The target is a putative zinc ribbon domain-containing protein from Flavobacterium.

Here is the target sequence: MENKILCQSCGMPLDTEAVKGTEKNGLKNNEYCKYCYENGAFKDSNMNLDEMRNNVKNQMKKLELHENAIQKAVNILPMLKRWKS

And here is our starting nanobody, numbered sequentially along the chain: QVQLVESGGGMVQPGGSLRLSCAASGFVFGLYRDSWVRRAPGKGPEWVSYISDDGSSTDYADSVKGRFTISRDNAKNTLYLQMNSLKPEDTALYYCARTVTVFAGDTKTIWGQGTQVTVSS

Predicted complex (target, then binder):
């Protein structure tokens, strides 16, 4: 198991306070990043796992990352708290 | 596509000042760590300065400490380098670089094409 703390919605590393999402009272959330979670709620609460896979893939393709890096990031998603059945 | 475009270079006399800008386009979700790197005539690349994602951590090469200041404006997606007390030795092509940390912790560095700074009498 990696020692990194990842956003439990998209897999973004939560390395700094600035990347963390926020609760309703403005406090930082330690489980979700700012791109997924704000003001105590998911920014896109209707998103499903396949849509998140596509979002991650499309974002990583903008950076021209290798397919193996993209596949690794996509394969982590089902294991995250938000998407566990 | 993520792109970085530097501007603000030019010719100045020794002792002068310049402010370089690096405008980023093509938004990508990620942690951004930004740097300035320069390449003087006949030399390899030299790291100049670094700034963290939220701007709370900065660092400088010894050759520019006290004269150069790196900053960022996240609302404008722009990186700056304020260069004071310029010397002929600072003559170089200055590049900005953005290292993006993305999902699962992978990183990618995006480079601009550079802006020329020339310090001469």
């Amino acid at each position: 198991m990696e020692n990194k703390i990842l956003c439990q919605s998209c897999g973004m590393p939560l390395d700094t306070e600035a990347v963390k999402g926020t609760e309703k009272n403005g406090l930082k959330n330690n489980e979700y990043c700012k791109y997924c979670y704000e003001n105590g709620a998911f920014k896109d609460s209707n998103m499903n796992l396949d849509e998140m896979r596509n979002n991650v893939k499309n974002q990583m393709k903008k950076l021209e990352l290798h397919e193996n890096a993209i596949q690794k990031a996509v394969n982590i998603l089902p294991m995250l708290k938000r998407w566990k059945s | 596509q993520v792109q970085l475009v530097e501007s603000g270079g030019g010719m100045v006399q020794p002792g002068g000042s310049l402010r370089l800008s690096c405008a980023a386009s093509g938004f990508v979700f990620g942690l951004y760590r930004d740097s300035w790197v320069r390449r003087a005539p006949g030399k390899g690349p030299e790291w100049v300065s670094y700034i963290s994602d939220d701007g709370s951590s900065t660092d400088y090469a010894d050759s520019v400490k006290g004269r150069f200041t790196i900053s960022r404006d996240n609302a404008k997606n722009t990186l700056y380098l304020q260069m004071n007390s310029l010397k002929p030795e600072d003559t170089a092509l200055y590049y900005c670089a953005r290292t993006v940390t993305v999902f699962a912790g992978d990183t990618k560095t995006i480079w601009g094409q550079g802006t020329q700074v020339t310090v001469s009498s």

Every structure and binding effect you'll hear about, however plausible, is computed rather than measured.

## Leucine at 103

We begin with p.Phe103Leu, in the binder's CDR3 loop. The phenylalanine nestles among the target's Cys10, Met12, Val56, Gln59 and Met60. Judged against the starting design, our reference, this mutation confers greatly diminished predicted binding.

The variant can't be placed on the target with any confidence, so we have no new contacts to trust. Presumably leucine is too small to replace a flat ring in this largely hydrophobic pocket. We keep phenylalanine.

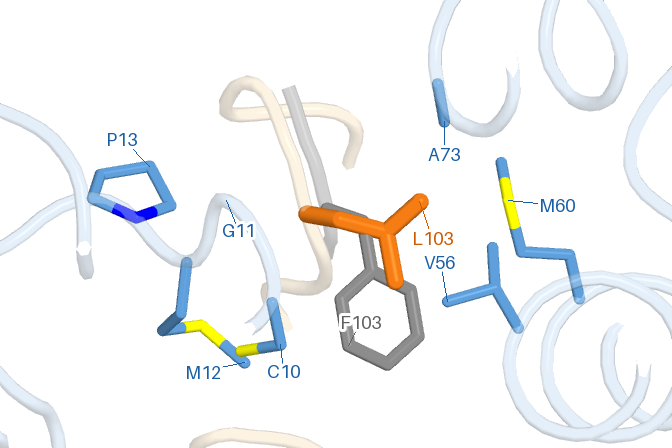
Here is p.Phe103Leu, with the old side chain gray, the new one orange, and target residues including Cys10, Met12, Val56 and Met60 blue. Only one of the repeated predictions is pictured each time, with dashes for its possible hydrogen bonds; the text follows the consensus of the predictions, so the two can differ.

## Leucine at 30

Over in CDR1, p.Gly30Leu replaces a glycine whose backbone hydrogen-bonds to the target's Tyr35. The sequence containing it is predicted to bind about as tightly as the reference.

Leucine keeps that bond and leans against the tyrosine, but other contacts go, including the hydrogen bond from binder Phe29 to target Gln59. Gains and losses may simply cancel, and glycine stays.

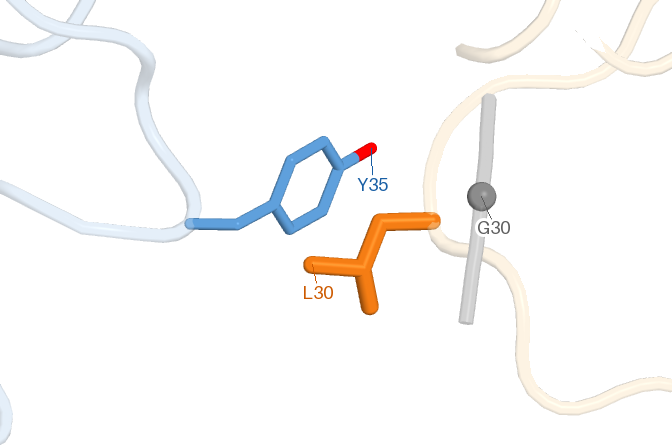
We see p.Gly30Leu beside target Tyr35, with the old binder laid onto the new pose.

## Valine at 101

Now take p.Thr101Val, in CDR3, where threonine rests against the target's Pro13. Predicted affinity after this mutation is reduced.

Valine has nearly the same shape and touches the same proline, so the contacts don't explain the loss. We stay with threonine.

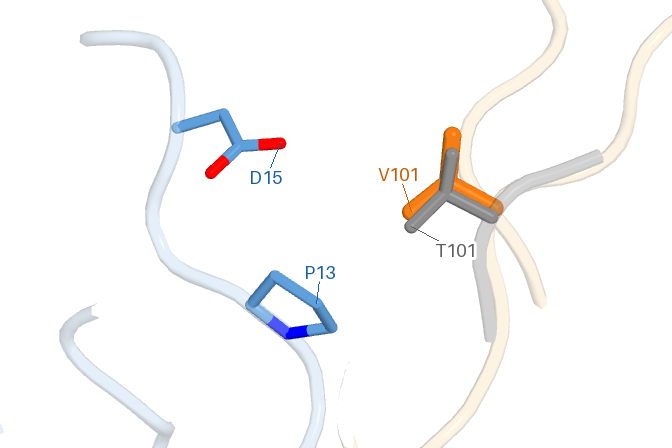
This is p.Thr101Val with target Pro13 and Asp15.

## Histidine at 102

Next door, the binder's Val102 touches Met60 on a target helix. If p.Val102His is engineered into this binder, the target is expected to find it a looser partner.

No reliable arrangement of the complex emerges. A rigid, polar ring may be a poor match for these greasy surroundings, and the reference stands.

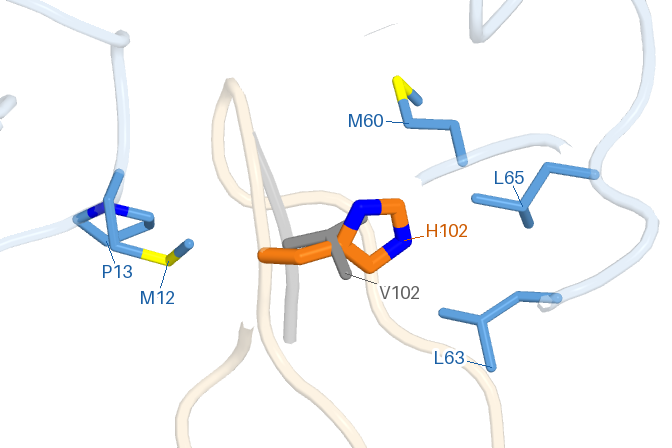
Target Met12, Pro13, Met60, Leu63 and Leu65 surround p.Val102His.

## Methionine at 102

With p.Val102Met, we again replace the valine that touches target Met60. Judged against the reference, this mutation confers improved binding in the prediction.

Methionine reaches the target's Gln59, Met60, Leu63 and Leu65. Elsewhere, binder Leu31 picks up target Met12, and binder Asp106 meets target Met60. Perhaps a flexible, unbranched residue lets the loop settle more comfortably. This variant becomes our reference.

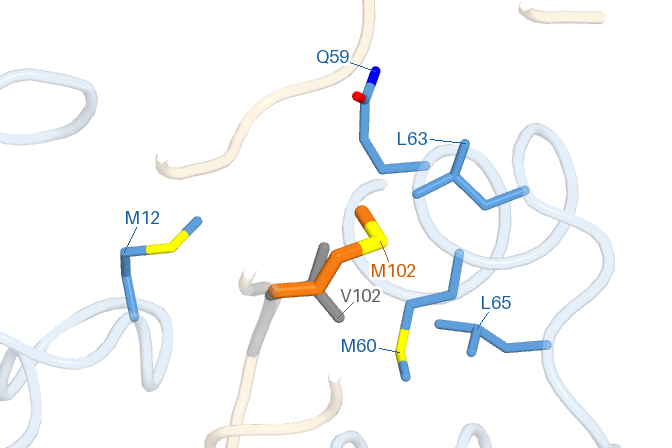
Here p.Val102Met appears with target Gln59, Met60, Leu63 and Leu65.

## Isoleucine at 106

That brings us to p.Asp106Ile, at the CDR3 aspartate now lying against target Met60. The sequence containing it is predicted to bind more tightly.

Isoleucine contacts the target's Met60, Leu65 and Ala69, while binder Met102 lets go of that leucine. This patch is nonpolar, so the likely benefit is removing a charge that would rather be in water. We carry Ile106 forward.

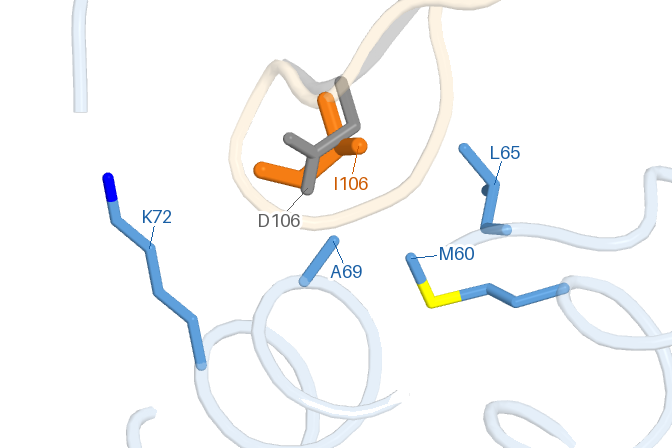
We see p.Asp106Ile among target Met60, Leu65, Ala69 and Lys72.

## Alanine at 106

What about p.Ile106Ala, which shortens the side chain touching target Met60, Leu65 and Ala69? Computed affinity after this mutation is essentially unchanged.

Alanine only grazes those residues. That suggests being rid of aspartate matters more than having isoleucine's bulk. The reference keeps Ile106.

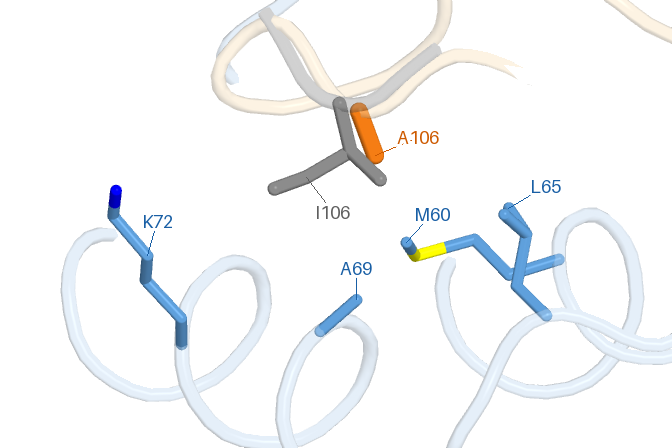
This is p.Ile106Ala with target Met60, Leu65, Ala69 and Lys72.

## Glutamate at 105

One step back along CDR3, Gly105 just brushes the target's Gly11 and Pro13. If we introduce p.Gly105Glu, the target is predicted to find the binder much the same partner.

Glutamate lies against target Lys4 and Pro13, but also brings its negative charge near target Asp15. Repulsion may offset the added contact. We leave glycine in place.

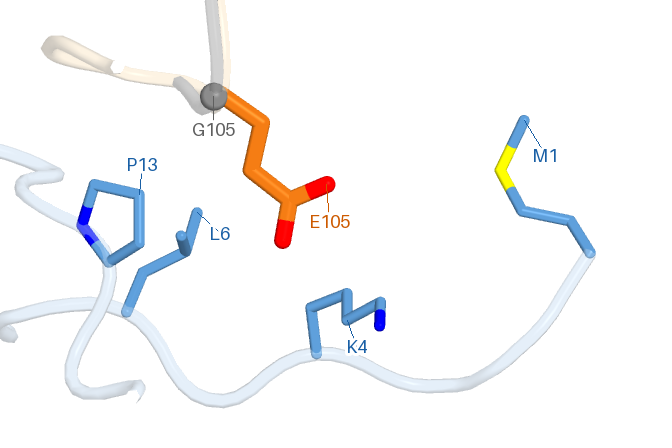
Target Met1, Lys4, Leu6 and Pro13 are drawn around p.Gly105Glu.

## Tryptophan at 29

We return to CDR1 for p.Phe29Trp. The phenylalanine touches target Tyr35 and Gln59, and its backbone hydrogen-bonds to that glutamine. Against the reference, the mutation confers improved predicted binding.

Tryptophan preserves all of that and extends to the target's Cys10, Cys36 and Asn55. The model also shows binder Phe27 against target Tyr35 and a salt bridge from binder Arg33 to target Asp15, both seen in the starting design too. The gain could come from the broader ring or from how the whole loop sits. Trp29 joins the reference.

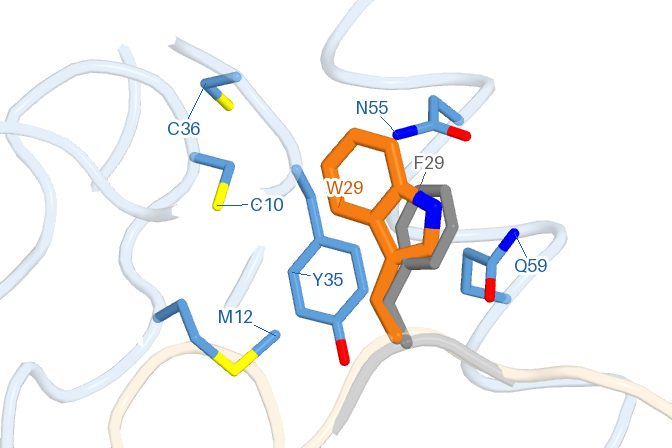
Here p.Phe29Trp appears with target Cys10, Tyr35, Cys36, Asn55 and Gln59.

## Tryptophan at 28

Beside it, p.Val28Trp replaces a valine that sits against the target's Lys62 and Leu63. This sequence is predicted to bind more loosely.

Tryptophan finds no new partners, and the backbone hydrogen bond from binder Phe27 to target Lys62 disappears. The extra bulk may crowd the loop while adding nothing in return. We keep valine.

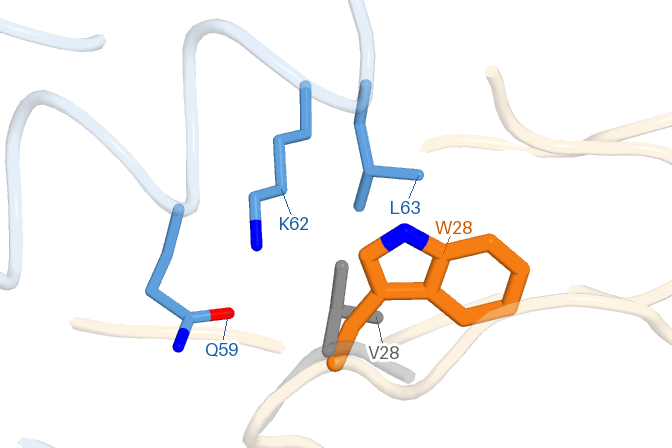
We see p.Val28Trp beside target Gln59, Lys62 and Leu63.

## Proline at 29

Now consider p.Trp29Pro, which removes the ring spanning target Cys10, Tyr35, Cys36, Asn55 and Gln59. Modelled affinity after this mutation is about the same.

Proline touches only target Tyr35 and Gln59, and the backbone hydrogen bond to the glutamine goes, as does binder Arg33's salt bridge. The contacts don't explain this tolerance, though proline's stiffness might help shape the loop. Trp29 stays.

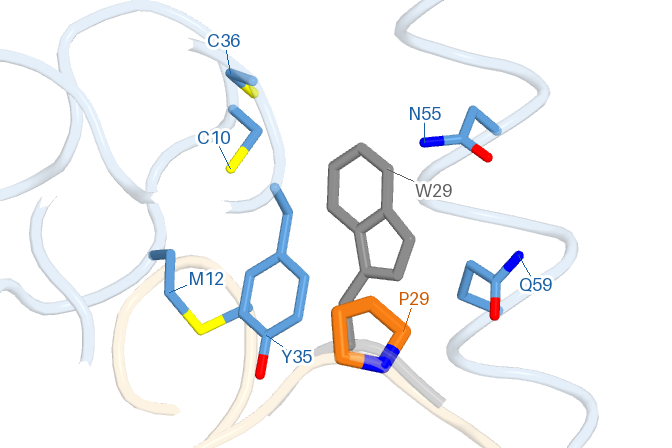
This is p.Trp29Pro with target Cys10, Tyr35, Cys36, Asn55 and Gln59.

## Tryptophan at 110

At the end of CDR3, Ile110 leans on the target's Leu63. If p.Ile110Trp is engineered in, the target is expected to find this a far looser partner.

Tryptophan still touches that leucine, but binder Lys108 trades its packing there for a hydrogen bond to the leucine's backbone, and binder Phe27 loses its bond to target Lys62. Several binder side chains converge here, so there is probably little room for a big ring. Isoleucine remains.

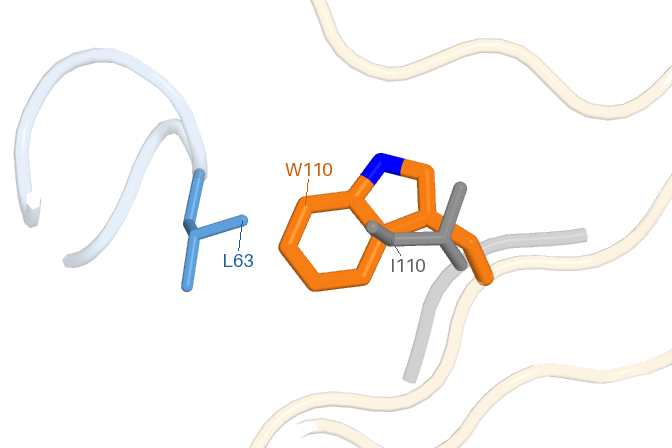
Target Leu63 is shown next to p.Ile110Trp.

## Tryptophan at 103

With p.Phe103Trp, we enlarge the ring held among target Cys10, Met12, Val56, Gln59 and Met60. Judged against the reference, this confers sharply diminished predicted binding.

Tryptophan actually touches more, adding target Gly11 and Ala73 and a hydrogen bond to the backbone of target Cys10. But binder Ala104 loses its backbone bond with target Gly11, binder Ile106 leaves target Met60, and binder Arg33's salt bridge goes. An oversized ring seems to displace its neighbours. Remembering leucine, we can infer a pocket closely matched to phenylalanine, which we keep.

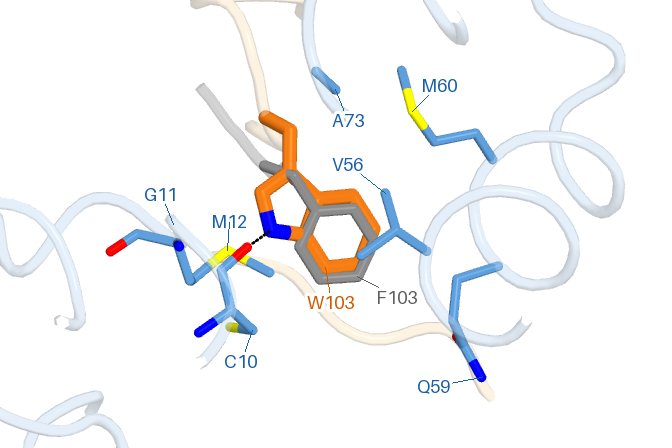
Here p.Phe103Trp sits among target Cys10, Gly11, Met12, Val56, Gln59, Met60 and Ala73.

## Isoleucine at 101

The mutation p.Thr101Ile revisits the threonine on target Pro13. The sequence containing it is predicted to bind with roughly unchanged tightness.

Isoleucine only skims target Met12 and Pro13, while binder Leu31 gains contact with the proline. Since isoleucine also lacks a hydroxyl, losing that group seems insufficient to explain the valine result. Threonine stays.

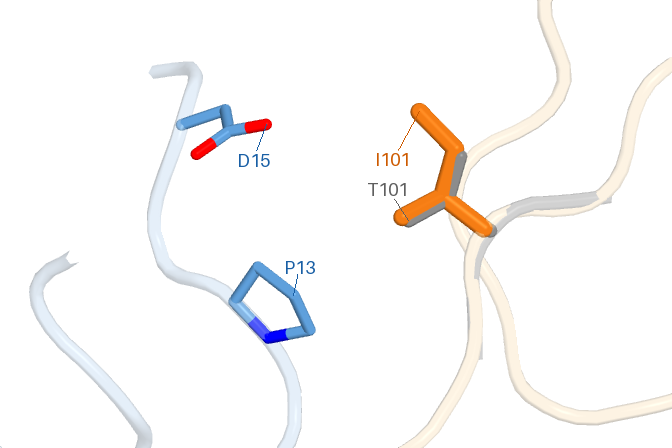
We see p.Thr101Ile near target Pro13 and Asp15.

## Phenylalanine at 110

Next, p.Ile110Phe puts a different ring in place of the isoleucine touching target Leu63. Predicted affinity after this mutation is reduced.

Phenylalanine keeps that contact. As with tryptophan, binder Lys108 bonds to the leucine's backbone and binder Phe27 loses its hydrogen bond. The smaller ring costs less than the larger, which fits the idea of crowding. We hold on to Ile110.

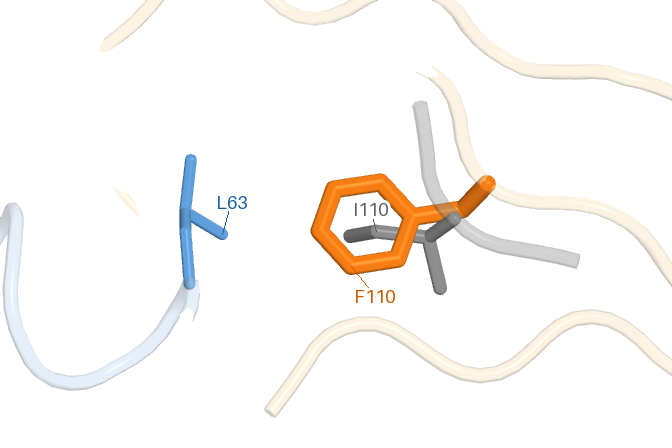
This is p.Ile110Phe beside target Leu63.

## Glycine at 102

The binder's Met102 currently lies across target Gln59, Met60 and Leu63. If p.Met102Gly strips that side chain away, the target is predicted to find an essentially unchanged partner.

Glycine makes only glancing contact with target Gly11, Met12 and Pro13, and some CDR1 contacts drop away. So methionine's packing can't readily explain its advantage over valine. Perhaps methionine and glycine both spare the loop an awkward branched or rigid side chain. Met102 remains.

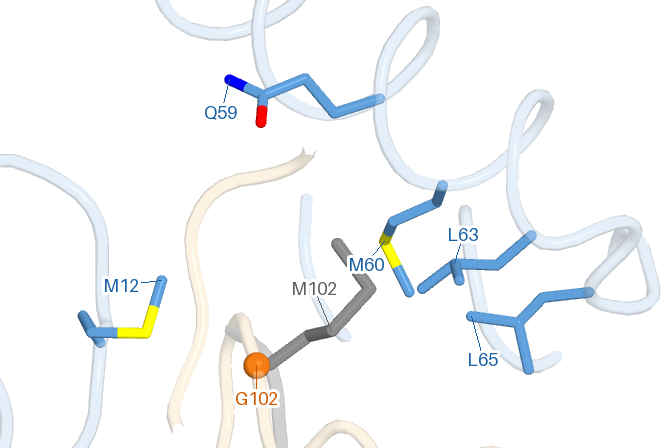
Target Met12, Gln59, Met60, Leu63 and Leu65 frame p.Met102Gly.

## Tryptophan at 54

We move to CDR2 for p.Asp54Trp, where the aspartate hardly reaches target Ala18. Against the reference, this mutation confers no clear change in computed binding.

Tryptophan settles against target Ala18 and Lys34, and binder Val2 gains a backbone hydrogen bond with target Lys62. Meanwhile, binder Trp29 loses target Asn55 and binder Arg33 loses its salt bridge. It looks like an even trade, and aspartate stays.

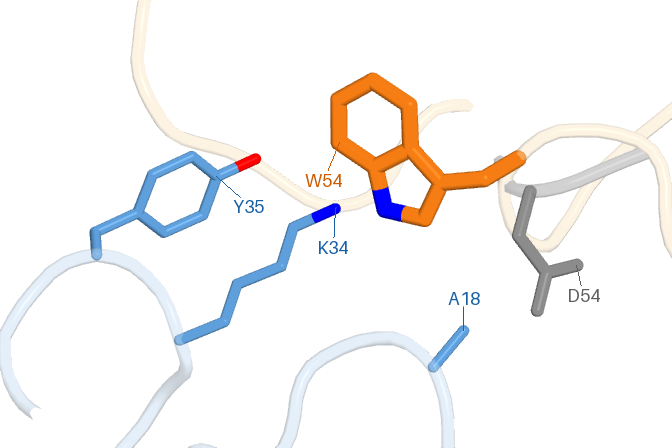
Here is p.Asp54Trp with target Ala18, Lys34 and Tyr35, the old binder laid onto the new pose.

## Methionine at 101

With p.Thr101Met, a longer side chain replaces the threonine resting on target Pro13. This sequence is expected to bind about as tightly as the reference.

Methionine keeps the proline contact and reaches target Lys4, and binder Phe103 picks up target Gly11, but binder Arg33's salt bridge is lost. The extra reach apparently buys little, so we keep threonine.

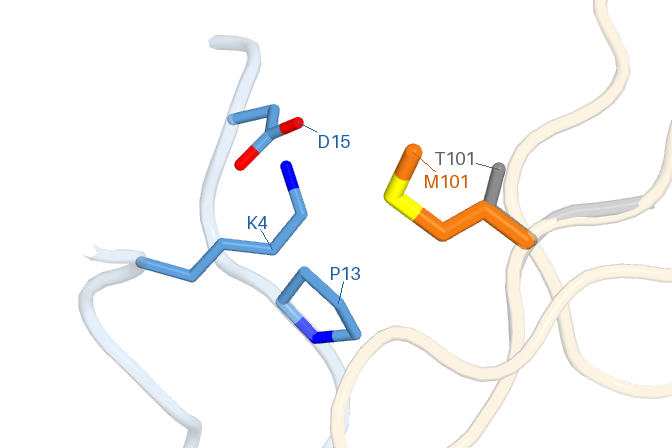
We see p.Thr101Met with target Lys4, Pro13 and Asp15.

## What this target wants

Our best design overall carries p.Phe29Trp/p.Val102Met/p.Asp106Ile, and its predicted binding is far better than the starting design's, with a confidently modelled interface.

Here is its sequence: QVQLVESGGGMVQPGGSLRLSCAASGFVWGLYRDSWVRRAPGKGPEWVSYISDDGSSTDYADSVKGRFTISRDNAKNTLYLQMNSLKPEDTALYYCARTVTMFAGITKTIWGQGTQVTVSS

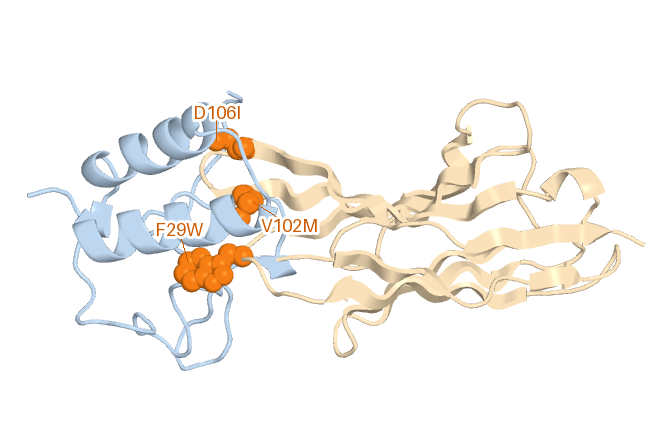
The whole final complex shows the target in pale blue and the binder in pale orange, with the side chains changed by p.Phe29Trp/p.Val102Met/p.Asp106Ile as orange spheres.

So what do the predictions favor? Above all, hydrophobic side chains that fit their space. In the binder's CDR3, that means phenylalanine at 103, between the target's Cys10–Met12 loop and the helix bearing Val56 and Met60, with binder Ala104 keeping its backbone bond to target Gly11. Around target Leu63, they favor compact aliphatic residues, the binder's Val28 and Ile110.

Other binder positions allow more freedom. Position 106 prefers a nonpolar residue to aspartate, with alanine about as good as isoleucine. Methionine suits 102 and tryptophan suits 29, where CDR1 meets target Tyr35 and Gln59, although glycine and proline, respectively, do about as well. Larger residues at 30, 54 and 105 bring no clear benefit.

The predictions steer us away from leucine or tryptophan at binder position 103, aromatic rings at 110, tryptophan at 28, histidine at 102 and valine at 101. And they favor fit over sheer contact, since a side chain can touch more of this target and still lower the predicted affinity.